The target is a cupin type-2 domain-containing protein from the Parcubacteria group. The site is a stretch of strands bearing both hydrophobic and charged side chains, bordered by helical and loop residues.

Target sequence: MENKEKIKQRMLREGFSIISEYDDPPNEVFPDHDHPGDQLLIIVRGSIEVTVSGKTSILKPRDEIFFPAKVVHKAKIGPEGCLYIDGERPAAQE

The starting binder was a nanobody: QVQLQESGGGLVQAGGSLRLSCAASGSDFSNNQMGWYRQAPGKQREFVAISFLDLEIYAGSVKGRFTISRDNAKNTVYLQMNSLEPEDTAVYYCNVLYSGRQYWGQGTQVTVSA

The predicted pose of the binder on its target:
Amino acid sequence: MENKEKIKQRMLREGFSIISEYDDPPNEVFPDHDHPGDQLLIIVRGSIEVTVSGKTSILKPRDEIFFPAKVVHKAKIGPEGCLYIDGERPAAQE
Amino acid sequence: QVQLQESGGGLVQAGGSLRLSCAASGSDFSNNQMGWYRQAPGKQREFVAISFLDLEIYAGSVKGRFTISRDNAKNTVYLQMNSLEPEDTAVYYCNVLYSGRQYWGQGTQVTVSA
């Protein structure tokens, strides 16, 4: 199992310049949103439900998802809460 | 070591279809995000489609025309490309997200003629 510090260091090496740690309470809801840059989400403890375009998956420890810039998604924190690391970086310009 | 190998590219007339395949090795990627990106000459690599568990995510420019799918038993991801347009001309790269890092194949050329 990889600890939080190793995850953050790897995100830095991969070009994620804004790295945040969240430990959110059970069942917290994040309605549909997007980001202007790319986002990498890595689950450390608990669970988070992610929905994109009407499809839903539950992410568990060690799961990771990359959202390219401007991809709309929503989330719901699982019943046991969720500790996760969030990395953001600028999108490539089109 | 993570390795990705794309196939299925080629030359096709506008309105046609192609199916890309990407075989992955080095791990079981059933619970990892896999996807397709593309890079046209003089442009930056751009996102095309992503598959992760039950999620499928598409770039707006390809939504409704392209379909990502996967066969986890073969460690393989596919991109079905329909209603192709000249603007889809690019090198298409397979990608897997593994341990916080994106790994890339060598790419396969897709050329769509008018």

Residues are numbered sequentially along each chain, not by an antibody scheme. All structures and binding outcomes here were computed, and none was measured.

At the outset, the nanobody's CDR2 lay across target residues including Val50, Ser57 and Ile65. CDR3 ran along the target's Glu64 to Phe66 and reached the helix at Arg10 and Glu14.

The first design, Ser99Asp in CDR3, was predicted to bind better and became the baseline. The aspartate kept the backbone hydrogen bonds to the target's Arg10 and Glu64 and added a salt bridge with Arg10, the likely source of the gain.

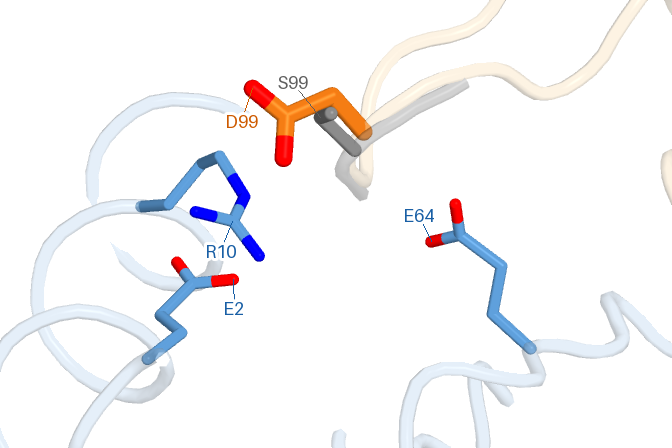
Ser99Asp, with the old side chain in gray, the new one in orange, and target residues Glu2, Arg10 and Glu64 in blue. In every panel, a dashed line is a polar contact in that particular model; the text goes by what most predictions agree on, which may be fewer bonds.

Asn31Thr + Leu53Ile + Asp54Glu + Tyr98Glu was predicted to impair binding. Ile53 only grazed the target's Ser57, where leucine had packed. The binder's Asp99 lost its salt bridge and sat near the target's Glu64, so an extra acid at 98 may have disturbed an already negative neighborhood.

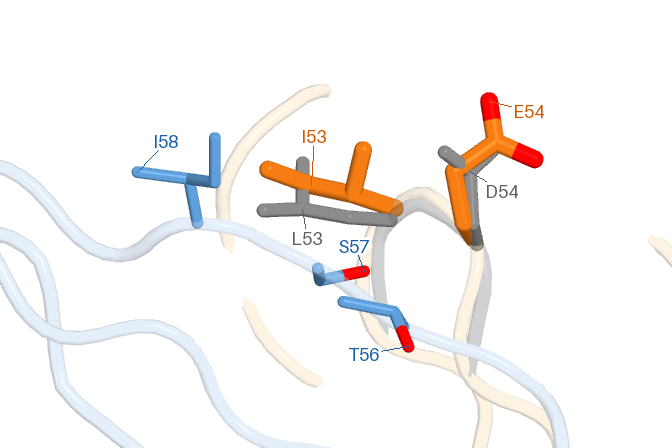
Asp54Glu + Leu53Ile beside target Thr56, Ser57 and Ile58.

Asn31Arg, in CDR1, was predicted to improve binding and was carried forward. Asparagine had scarcely reached the target's Asp63, whereas the longer, positive arginine formed a salt bridge with it. The binder's Phe52 also settled against that aspartate.

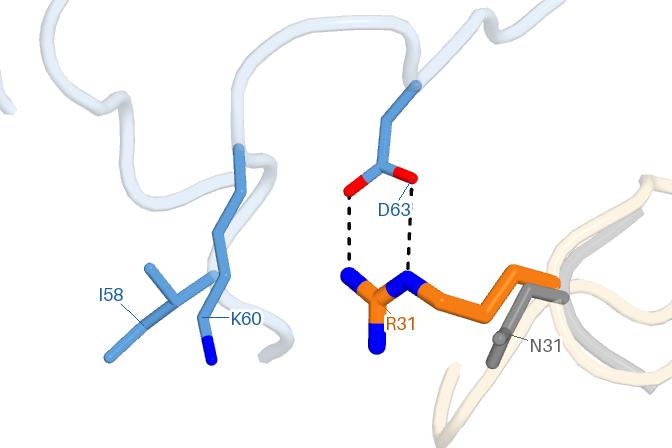
Asn31Arg with target Ile58, Lys60 and Asp63.

In CDR2, Phe52Leu was predicted to be neutral, and the baseline stayed. The ring had covered the target's Leu59, Asp63 and Ile65. Leucine retained only Ile65, suggesting that the wider coverage contributed little.

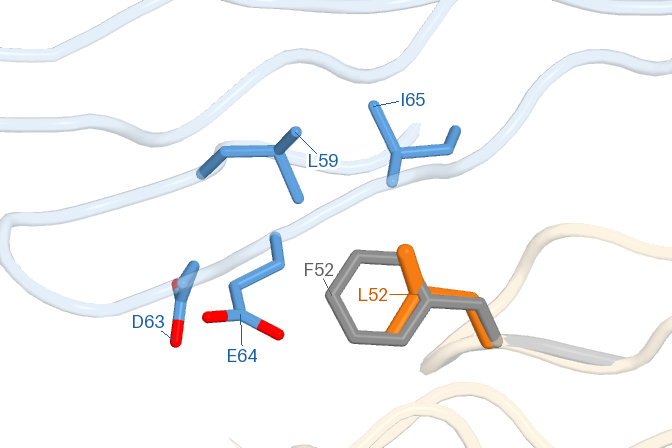
Phe52Leu with target Leu59, Asp63, Glu64 and Ile65.

Asp54Asn left predicted binding about the same and was not kept. The backbone hydrogen bond to the target's Ser57 remained, and the amide added a bond to the backbone of Thr56. Such a bond may do little more than replace one to water.

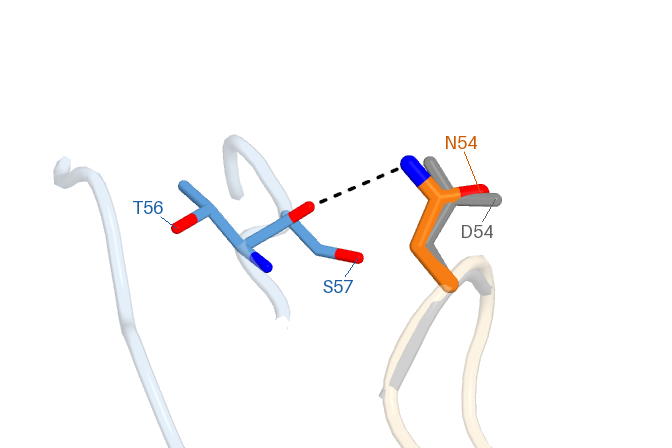
Asp54Asn next to target Thr56 and Ser57.

Phe52Tyr + Leu55Val + Tyr98Ile + Gly100Asn was predicted to bind far worse. In the baseline, Leu55 had rested on the target's Val50 and Lys55 to Ser57, and Gly100 had bonded through its backbone to the target's Glu64. The variant could not be placed reliably, so there were no new contacts to explain the loss.

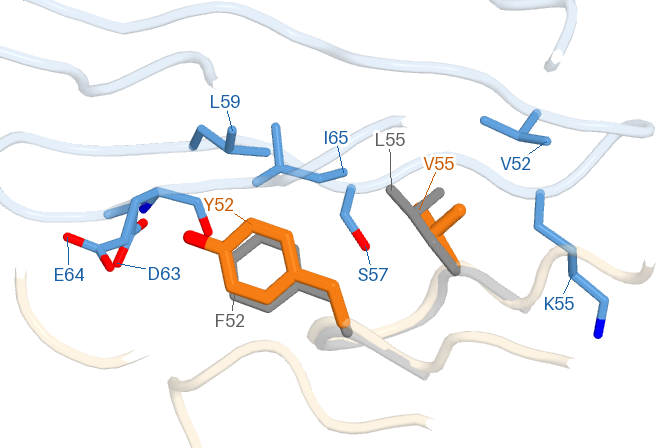
Phe52Tyr + Leu55Val laid onto the baseline pose, with target Val52, Lys55, Ser57, Leu59 and Asp63 to Ile65.

Gln33Asn + Leu53Thr + Asp54Leu + Tyr98Lys was predicted to be strongly deleterious. The shorter Asn33 still bonded to the target backbone but leaned on Ile65 instead of Phe66. Leu54 lost the backbone bond to the target's Ser57, although Thr53 hydrogen-bonded to that serine, and framework Phe47 came off the target's Val71. The cost could not be pinned on one swap.

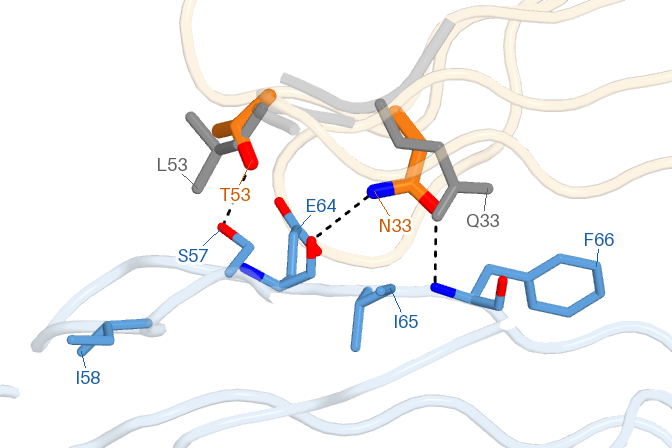
Gln33Asn + Leu53Thr with target Ser57, Ile58 and Glu64 to Phe66.

With Gln33Thr + Leu97Asn + Gly100Asn + Arg101Lys, the nanobody was predicted to bind much worse. Leu97 had nestled among the target's Leu40, Glu64, Ile65 and Phe66, but asparagine engaged only Glu64. Thr33 let go of the target's Phe66, Asn100 moved its backbone bond to the target's Arg13, and Lys101 found no stable partner. CDR2 contacts shifted too, as though the whole binder had slipped.

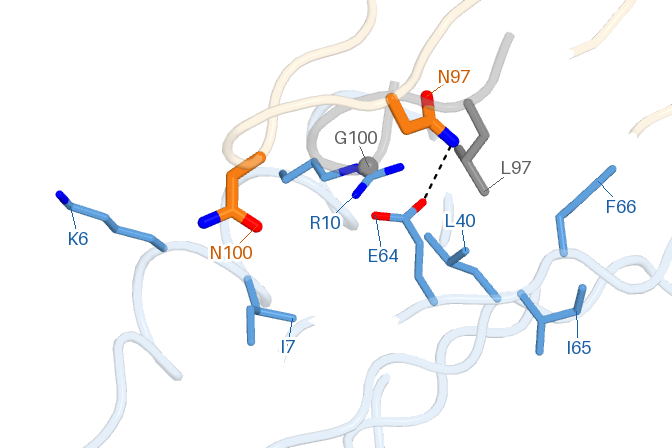
Leu97Asn + Gly100Asn with target residues including Arg10, Leu40 and Glu64 to Phe66.

Glu56Asp was predicted to be neutral and was set aside. The glutamate had no lasting contact, while aspartate formed a salt bridge with the target's Lys55. Pairing with a flexible lysine perhaps only repaid the cost of ordering and desolvating it.

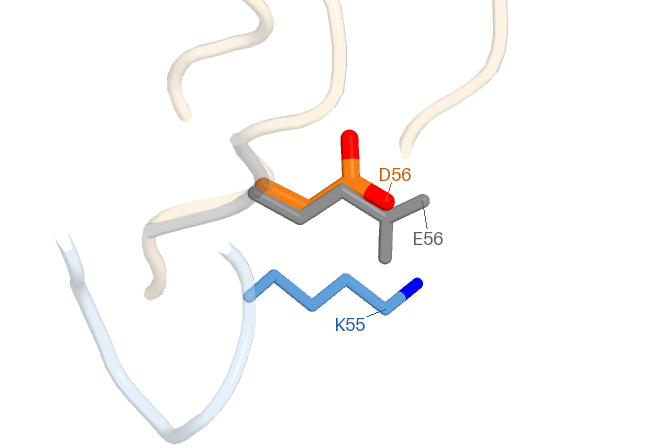
Glu56Asp and target Lys55.

Arg31Thr was predicted to impair binding. Threonine only brushed the target's Asp63, so the salt bridge was gone, and a hydrogen bond gained between the binder's Gln102 and the target's Arg89 apparently did not compensate. This supported a role for reach and positive charge at 31.

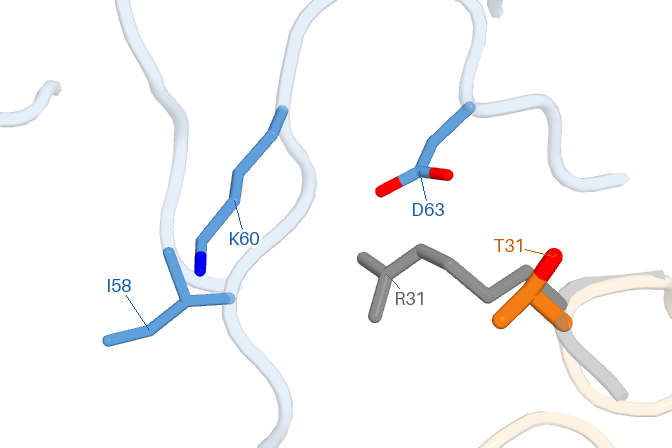
Arg31Thr with target Ile58, Lys60 and Asp63.

Leu97Ser, in CDR3, was predicted to impair binding severely. The small, polar serine gave up the target's Leu40, Ile65 and Phe66 and hardly met Glu64. Farther away, the binder's Phe47, Ile57 and Asp99 lost contacts with the target's Val71, Val52 and Arg10, respectively, suggesting that the leucine seated the wider interface.

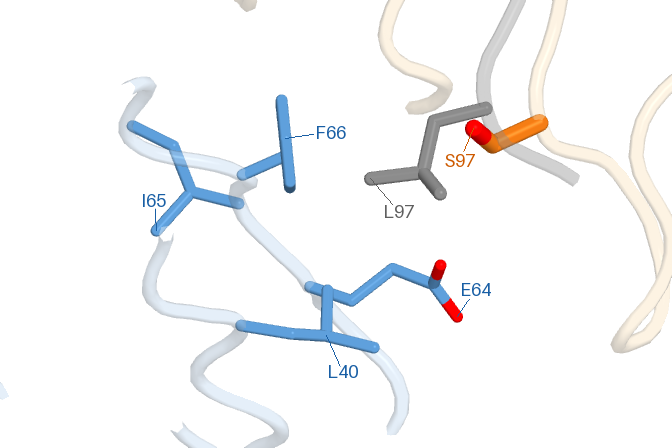
Leu97Ser among target Leu40, Glu64, Ile65 and Phe66.

Leu97Asn alone was predicted to bind far worse. It made only glancing contact with the target's Glu64 and Phe66, and the same outlying contacts disappeared. Asparagine is close to leucine in shape, so the position seemed to need hydrophobicity as well as bulk.

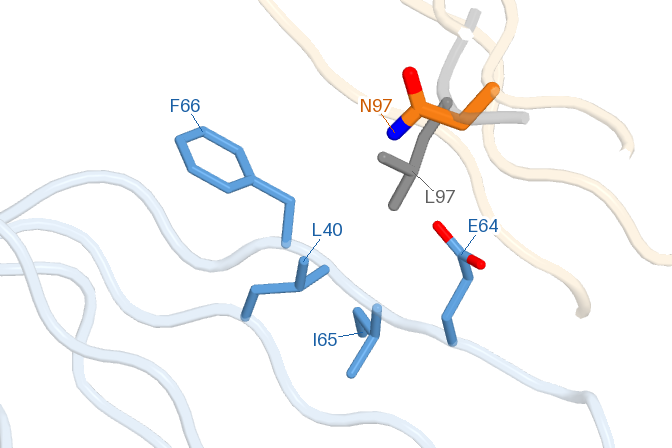
Leu97Asn among target Leu40, Glu64, Ile65 and Phe66.

Arg31Asn + Asp54Glu + Asp99Ser + Arg101Glu was predicted to be highly deleterious. It undid both accepted swaps and put Glu101 against the target's Glu14, while the binder's Leu55 lost the target's Val50. Backbone bonds at 54 and 99 survived, making lost attraction and added repulsion a plausible explanation.

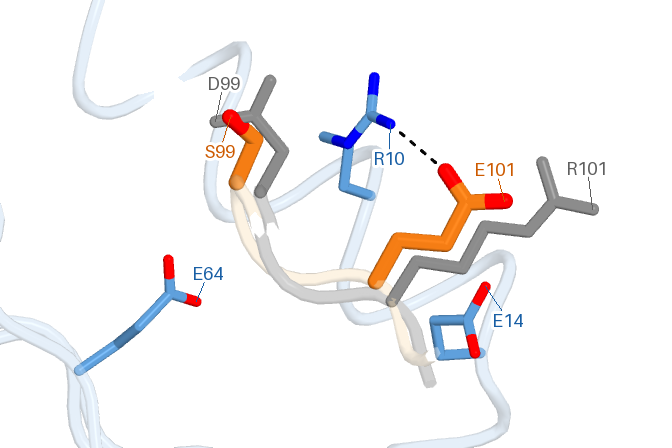
Asp99Ser + Arg101Glu with target Arg10, Glu14 and Glu64.

Next, Phe52Tyr + Leu55Met + Tyr98Asp + Arg101Lys was predicted to bind much worse. Tyr52 gained a bond to the backbone of the target's Glu64, Met55 spread onto the target's Val52 and Ile65, and Lys101 stayed on the helix. The clearest liability was Asp98 beside the like-charged target Glu64, though it was not tested alone.

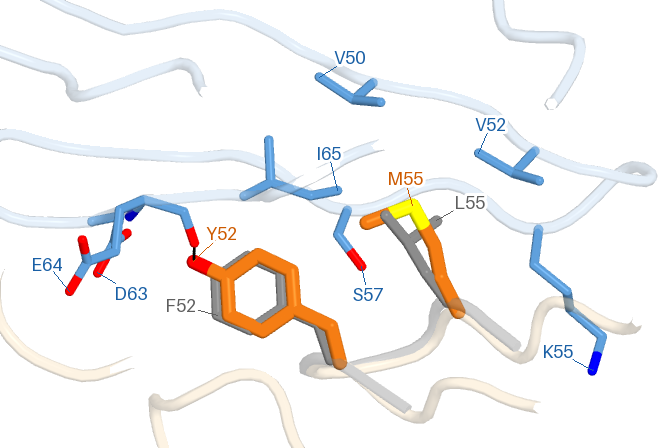
Leu55Met + Phe52Tyr with target Val50, Val52, Lys55, Ser57 and Asp63 to Ile65.

In CDR1, Gln33Trp was predicted to impair binding greatly. Glutamine had lain against the target's Phe66 and hydrogen-bonded to its backbone. With tryptophan no trustworthy binding mode emerged, probably because the bulky indole could not stand in for a slender amide so close to the strand.

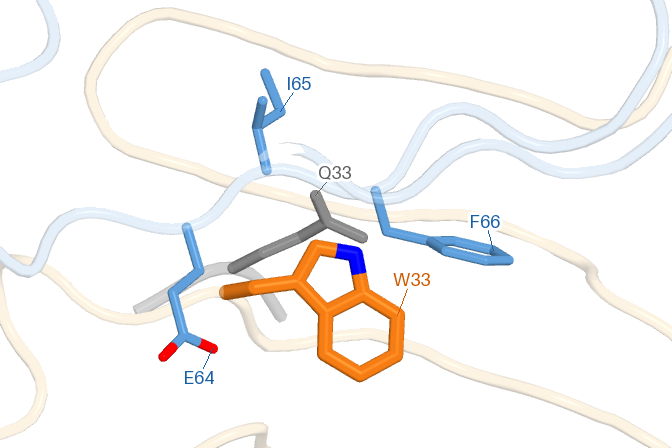
Gln33Trp facing target Glu64, Ile65 and Phe66.

Leu97His was predicted to be strongly deleterious. Of the leucine's target partners, histidine kept only Phe66, and the binder's Asp99 and Gly100 lost their backbone bonds to the target. A new bond from framework Lys63 to the target's Ser53 was evidently no substitute. A flat, polar ring appeared to suit this patch as poorly as the other polar replacements.

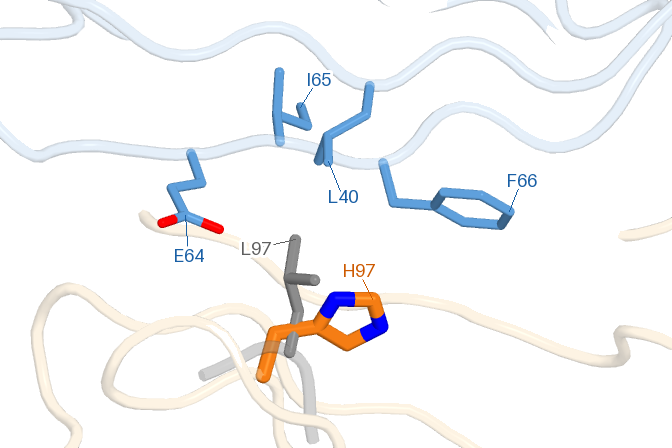
Leu97His among target Leu40, Glu64, Ile65 and Phe66.

The design Arg31Asn + Phe52Tyr + Ile57Leu + Gly100Phe was predicted to bind far worse. Phe100 found new packing on the target's Ile7, Arg10 and Ile42, but the binder's Leu97 left the target's Leu40 and Ile65. The salt bridge from position 31 vanished, and Leu57 missed the target's Phe67, which isoleucine had touched. The new packing may have come at the expense of more valuable contacts.

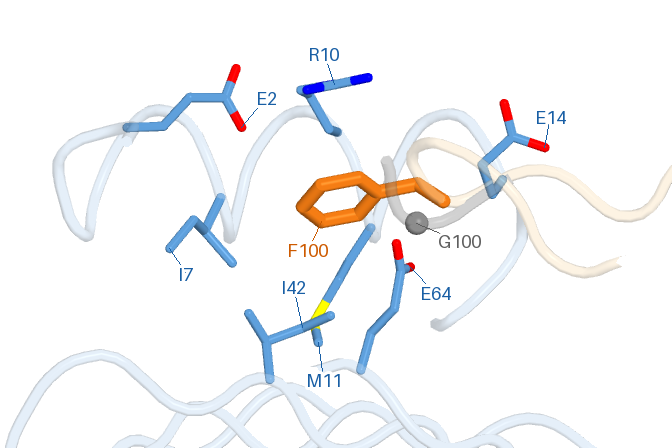
Gly100Phe with target residues including Ile7, Arg10, Ile42 and Glu64.

Phe52Leu + Asp54Asn + Tyr98Lys + Gln102Phe was predicted to be beneficial and became the baseline. Gln102 had only skimmed the target's Phe66, whereas phenylalanine packed against Glu14, Phe16 and Phe66 and made a backbone bond to Glu14. The binder's Arg101 moved from the target's Glu14 to Arg10, and Leu97 gave up its Phe66 contact. The swaps at 52 and 54 had each been neutral, and Lys98 sat near the like-charged target Arg62. That made Phe102 the likeliest contributor, but no design isolated it.

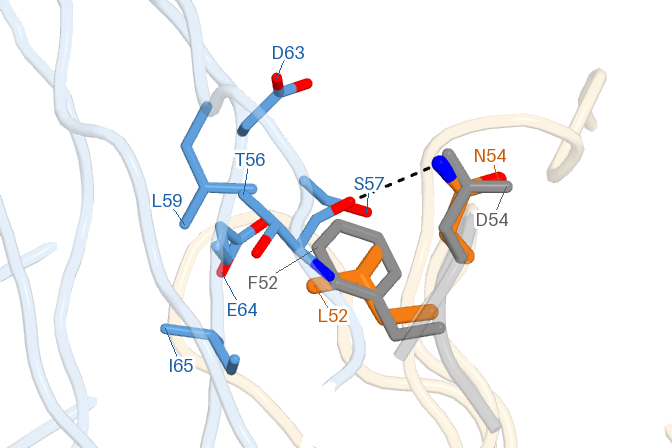
Phe52Leu + Asp54Asn with target Thr56, Ser57, Leu59 and Asp63 to Ile65.

Leu55Met was predicted to leave binding essentially unchanged and was not adopted. Methionine traded the target's Thr56 for Val52 and Ile65, and the binder's Arg31 gained a bond to the backbone of the target's Ile58. Either hydrophobic side chain seemed adequate here.

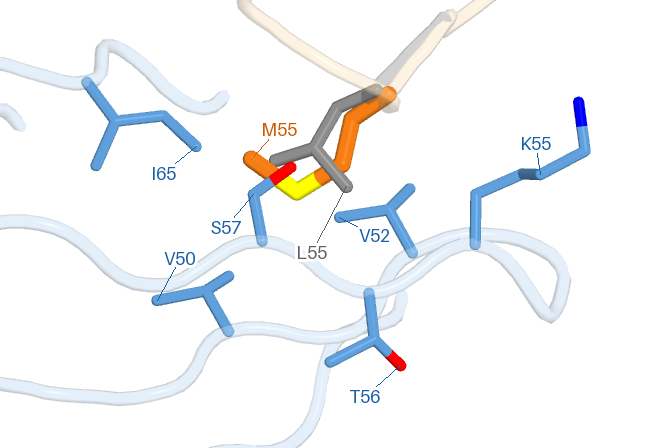
Leu55Met with target Val50, Val52, Lys55 to Ser57 and Ile65.

The best design overall carried Asn31Arg + Phe52Leu + Asp54Asn + Tyr98Lys + Ser99Asp + Gln102Phe. It was predicted to bind far better than the starting nanobody, with a confidently modelled interface.

Final sequence: QVQLQESGGGLVQAGGSLRLSCAASGSDFSRNQMGWYRQAPGKQREFVAISLLNLEIYAGSVKGRFTISRDNAKNTVYLQMNSLEPEDTAVYYCNVLKDGRFYWGQGTQVTVSA

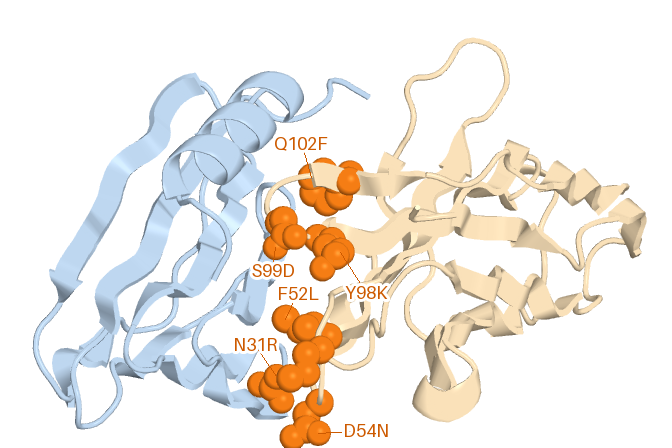
The final complex, with the target in pale blue, the binder in pale orange and side chains that differ from the start as orange spheres.

The predictions favor a binder anchored on the target strand from Glu64 to Phe66. On the binder, that means hydrophobic leucine at 97, glutamine at 33 bonding to the target backbone, and intact backbone bonds from 99 and 100. Arginine at 31 suits the target's Asp63. Aspartate is favored at 99, although its salt-bridge partner on the target changed from Arg10 to Arg62 by the final design. An aromatic ring at 102, against the target's Phe16 and Phe66, probably helps. The binder's Phe47, Ile50, Leu55 and Ile57 supply flanking hydrophobic contact, with room for methionine at 55 and either leucine or phenylalanine at 52.

The predictions argue against polar residues at binder position 97 and tryptophan at 33. Less certainly, since these came only in combinations, they disfavor acids at 98 or 101, near the target's Glu64 and Glu14. Extra contacts around CDR2 often left predicted binding unchanged, so keeping the central packing and backbone bonds should come first.